The starting design is an 83-residue minibinder modelled against an ArsR family transcriptional regulator from an unclassified Fibrobacter.

Target: MVEKEMEFEGSDCSTIHEEVVNAIRPMLPEDESLMDLADTFKIFSDFTRVKILCALMRAEEHMVDHKDHGYECRPEMCVSDISVLLNMTKSSISHQLRILKQSNLVKYRKEGSVVYYSLADEHVKTIFNQGMAHVLE

Starting design: NEAEIYRIVATLIREIRRKIGNLQASVAERDEDDDFNRDDLMFGSKLLKEYVREALALTDDPELRAQLNELWALLDEVDRELQ

All structures and effects on binding here are computed estimates, not measurements.

The binder's first helix lies along an acidic target helix bearing D31, E32, M35, D36 and D39. Its second helix sets F36, D40 and F43 against a basic patch around target R98, K101 and K110. Each mutant is built on and compared with the working design, the best so far.

## Mutant 1: R14K and F36I

Together, R14K and F36I greatly reduce predicted affinity. Binder R14 originally forms a salt bridge with target E32, while F36 rests against target R98, Y108, K110 and V115. The mutant cannot be placed reliably, so its contacts offer no explanation.

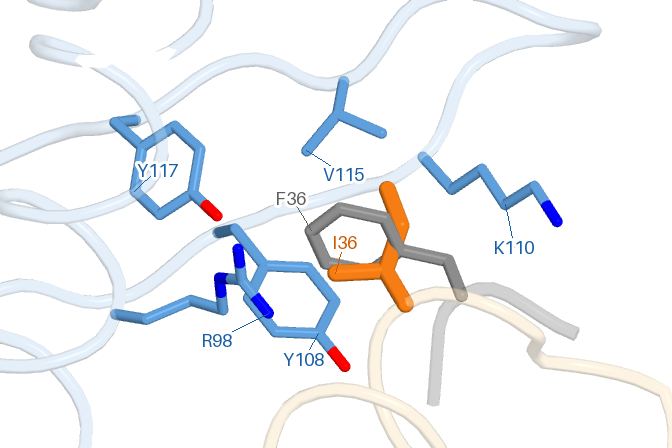
F36I, with the old side chain gray, the new one orange, and target R98, Y108, K110, V115 and Y117 blue. Here and below, any dashes link polar atoms that lie close in one sampled model; the text goes by what most predictions agree on, which may be fewer bonds.

## Mutant 2: D40H

Modelling suggests that with D40H the binder loses much of its affinity. Binder D40 pairs with target R98 and K101 and hydrogen-bonds to Q102. No trustworthy pose emerges for histidine, but losing the negative charge is a likely cause.

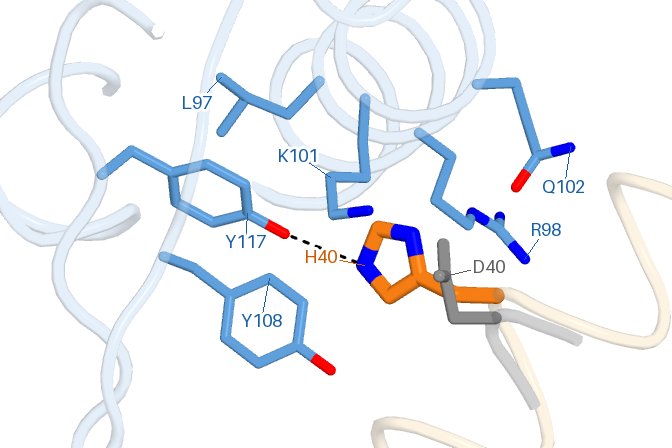
D40H near target R98, K101, Q102 and Y108.

## Mutant 3: E15I

E15I, in the first helix, greatly strengthens predicted binding. The glutamate touches target E32 and sits near the like charge of D36; isoleucine keeps the E32 contact and adds M35. It probably helps by replacing repulsion with nonpolar packing. Binder R18 also gains a salt bridge to target E32, and binder Y51 a hydrogen bond to target D39, while binder K19 lets go of target D36 and D39. E15I enters the working design.

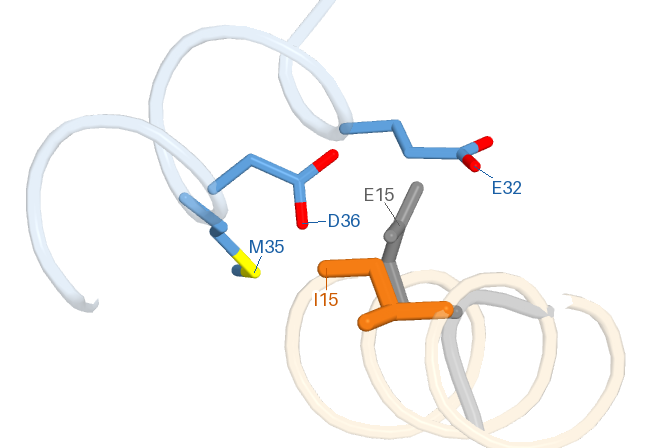
E15I beside target E32, M35 and D36.

## Mutant 4: I15R and F43N

According to the prediction, I15R with F43N makes the binder far worse at holding the target. R15 keeps touching target M35 and bridges to D36 and D39. However, where F43 covers target H95, R98, I99 and Q102, asparagine reaches only R98, and binder D40 loses its salt bridge to that residue. Lost aromatic packing may outweigh the new charge pairs, though neither edit is tested alone.

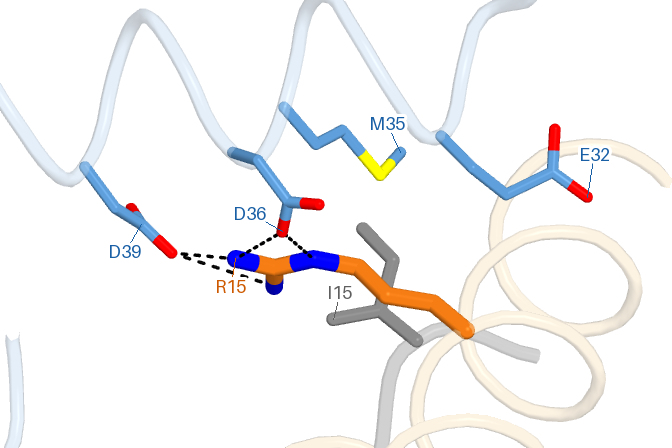
I15R beside target E32, M35, D36 and D39.

## Mutant 5: F36Q and Y51F

The computed affinity of the mutant with F36Q and Y51F comes out far behind the working design. The edits remove the ring lying against target Y108 and V115 and the hydroxyl bonded to target D39. Either loss could matter, and the new pose is too uncertain to say.

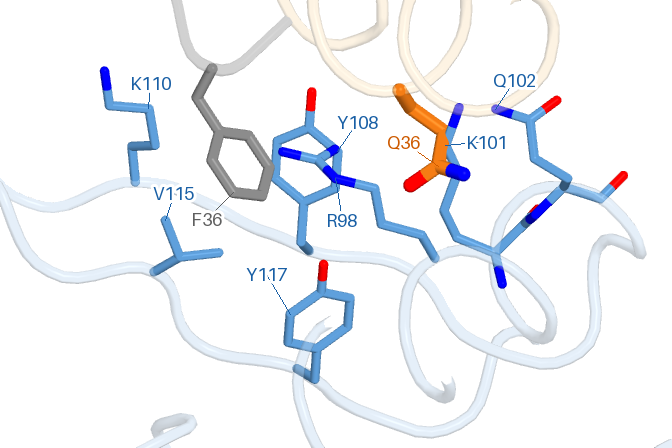
F36Q, laid onto the earlier design's pose, near target R98, Y108, K110 and V115.

## Mutant 6: T11N and G44Y

Should the binder carry T11N and G44Y, its affinity is expected to fall steeply. Binder T11 nestles against target D31, E32 and M35, and G44 only grazes target Q102. A bulky tyrosine might crowd the interface, but without a dependable pose this is a guess.

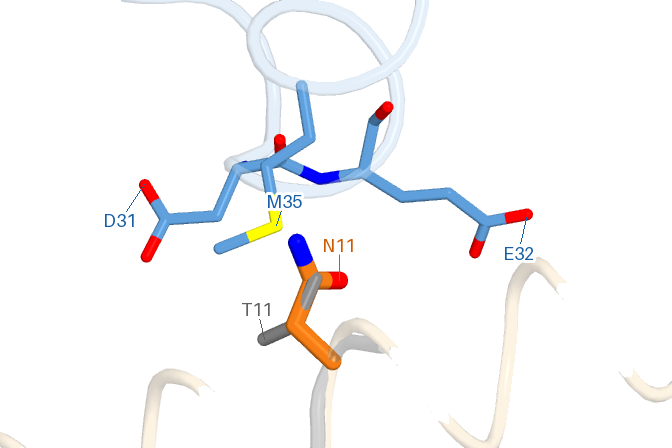
T11N, laid onto the earlier design's pose, near target D31, E32 and M35.

## Mutant 7: Y51K

The Y51K substitution is about neutral for predicted affinity. A hydrogen bond to target D39 becomes a salt bridge, apparently an even trade, perhaps because a charged group pays more to shed water. The working design keeps Y51.

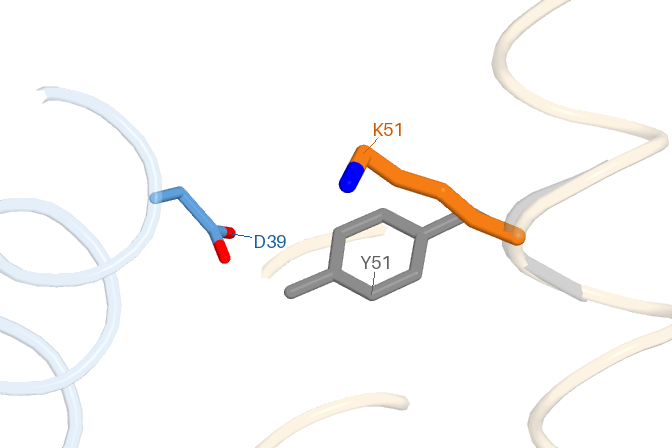
Y51K beside target D39.

## Mutant 8: D39E and Y51R

Modelling suggests that with D39E and Y51R the binder gains affinity. The binder's own D39 hardly reaches target R98, whereas the longer glutamate forms a salt bridge with it. R51 replaces the hydrogen bond to target D39 with a salt bridge. Either edit could supply the gain, and both are carried forward.

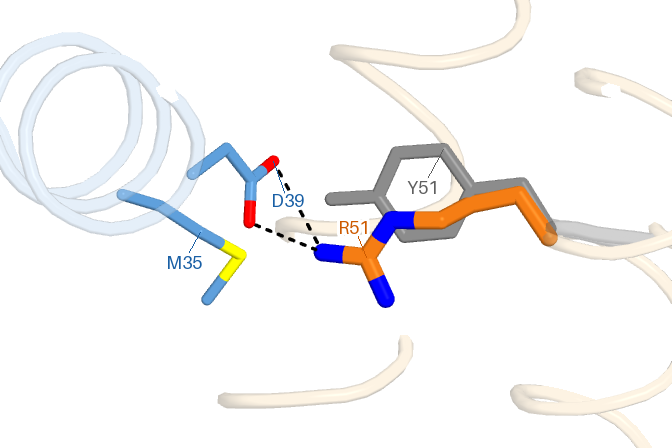
Y51R beside target M35 and D39.

## Mutant 9: T11V and R51H

T11V and R51H, one on each contacting helix, weaken predicted binding. Valine touches target D31, E32 and M35 as threonine does, but histidine makes no lasting contact. The lost salt bridge to target D39 seems the likelier cause, although valine may contribute.

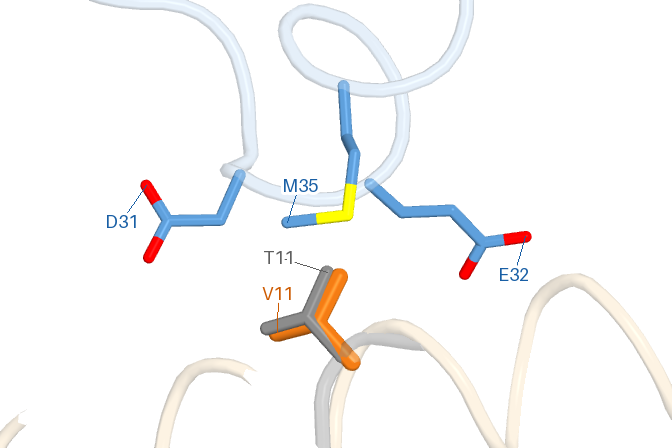
T11V against target D31, E32 and M35.

## Mutant 10: L12M and E39D

According to the prediction, L12M with E39D makes the binder better at holding the target. Methionine, like leucine, lies against target M35. Restoring binder D39 gives up its salt bridge to target R98, and binder F36 loses a backbone hydrogen bond to that arginine. These contacts do not explain the gain, though flexible methionine may fit more closely. Both edits enter the working design.

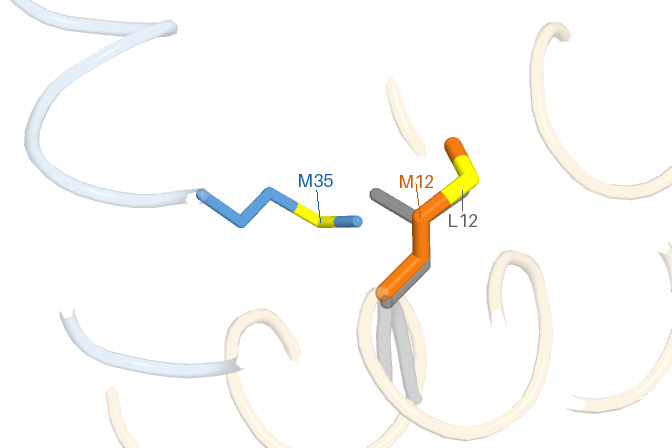
L12M against target M35.

## Mutant 11: R51K

The computed affinity of the R51K mutant comes out about even with the working design. Lysine keeps the salt bridge to target D39 and avoids arginine's close approach to the positive target K42. Either cation seems to serve, and R51 stays.

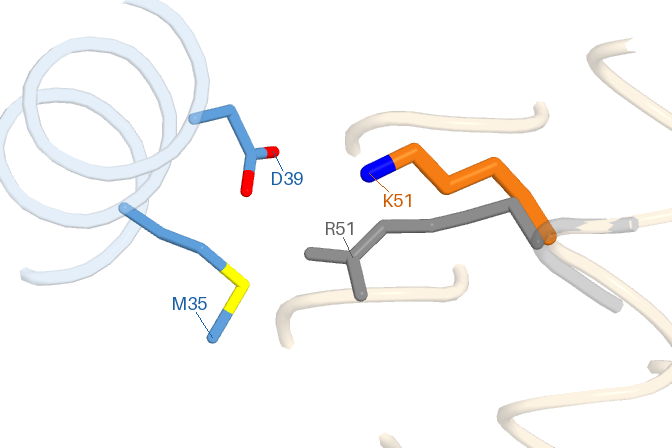
R51K beside target M35 and D39.

## Mutant 12: F36I and D40H

Should the binder carry F36I and D40H, its affinity is expected to drop sharply. Isoleucine retains target Y108 and V115 but misses R98 and K110. Histidine touches target R98, K101 and Y108 and hydrogen-bonds to Y117, yet lacks aspartate's salt bridges and its bonds to Q102. Binder D34 also parts from target K110. A new bridge from binder D39 to target R98 apparently cannot compensate.

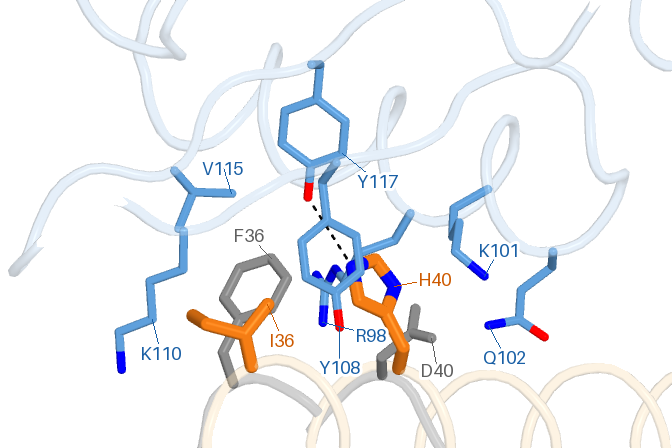
F36I and D40H among target R98, K101, Q102, Y108, K110, V115 and Y117.

## Mutant 13: I8L and D40H

The I8L and D40H substitutions greatly reduce predicted affinity. Binder I8 only brushes target M35, whereas D40 engages target R98, K101 and Q102. The mutant has no reliable pose, but D40H is the likely cause, given its effect alone in mutant 2.

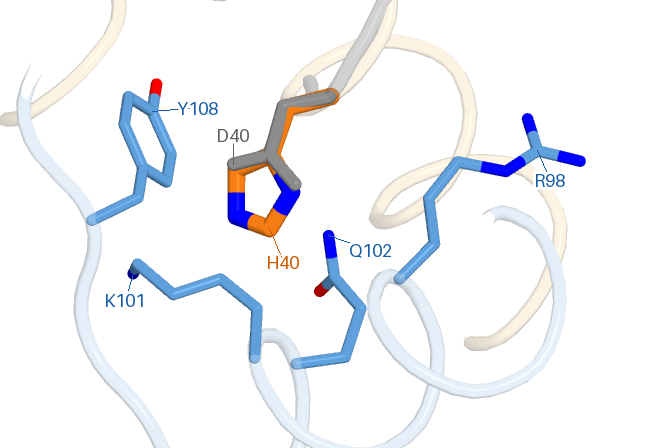
D40H near target R98, K101, Q102 and Y108.

## Mutant 14: R7H and F36L

Modelling suggests that with R7H and F36L the binder loses a great deal of affinity. At binder position 7, a salt bridge to target D31 gives way to a hydrogen bond and packing. Leucine misses target R98 and K110, and their respective salt bridges to binder D40 and D34 disappear. Both edits may share the cost.

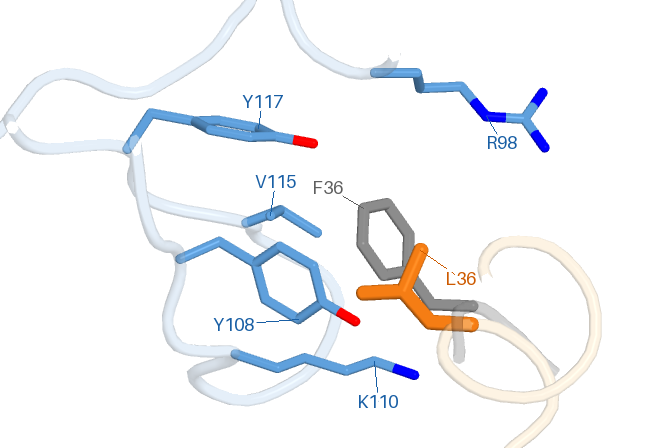
F36L near target R98, Y108, K110, V115 and Y117.

## Mutant 15: F36L and D40N

F36L and D40N, both in the second helix, greatly weaken predicted binding. Leucine keeps target Y108, K110 and V115 but loses R98. Asparagine hydrogen-bonds to target Y108 and retains the backbone bond to Q102, but cannot form salt bridges with R98 and K101. Binder D34 loses target K110 too. Since asparagine matches aspartate in size, charge probably matters here.

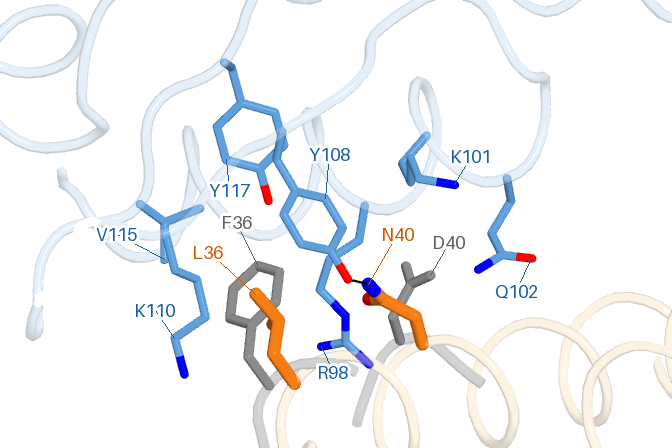
F36L and D40N among target R98, K101, Q102, Y108, K110 and V115.

## Mutant 16: F36L

According to the prediction, F36L alone makes the binder worse at holding the target. Leucine touches only target Y108 and V115, and binder D40 loses its bridge to target R98 and its packing against K101. The phenylalanine ring thus seems both to fill this site and to steady its neighbour. The loss is milder than in mutants 14 and 15, suggesting that R7H and D40N add costs of their own.

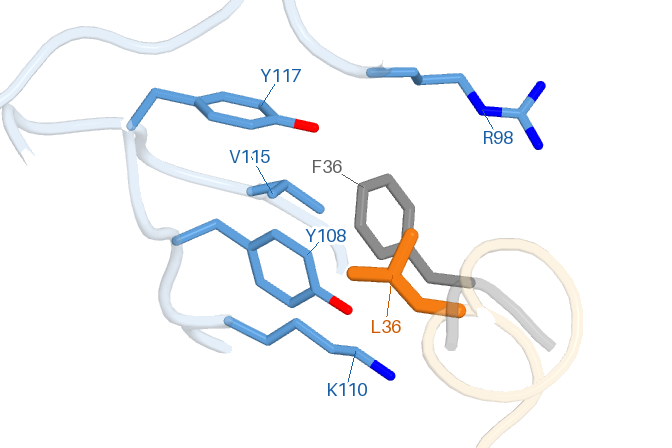
F36L beside target R98, Y108, K110, V115 and Y117.

## The resulting design

Mutant 10 ranks highest, with predicted binding far stronger than the start. It carries L12M, E15I and Y51R.

Final design: NEAEIYRIVATMIRIIRRKIGNLQASVAERDEDDDFNRDDLMFGSKLLKERVREALALTDDPELRAQLNELWALLDEVDRELQ

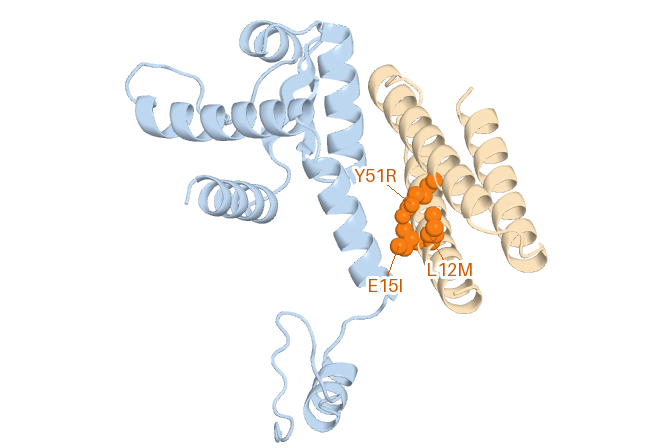
The final complex, with the target pale blue, the binder pale orange, and side chains that differ from the start as orange spheres.

At the target's basic patch, the predictions favor phenylalanine at binder position 36 and aspartate at 40, each supported by a single-edit mutant. Phenylalanine at 43 also appears valuable, though that evidence comes from paired edits. A salt bridge from binder position 39 seems dispensable.

Along the acidic helix, they favor nonpolar packing against target M35, from isoleucine at binder position 15 and probably methionine at 12. Around these, binder R7 and R18 pair with target acids, and either arginine or lysine at 51 suits target D39. The predictions argue against an acid at binder position 15, a smaller nonaromatic side chain at 36 or probably 43, and loss of the negative charge at 40.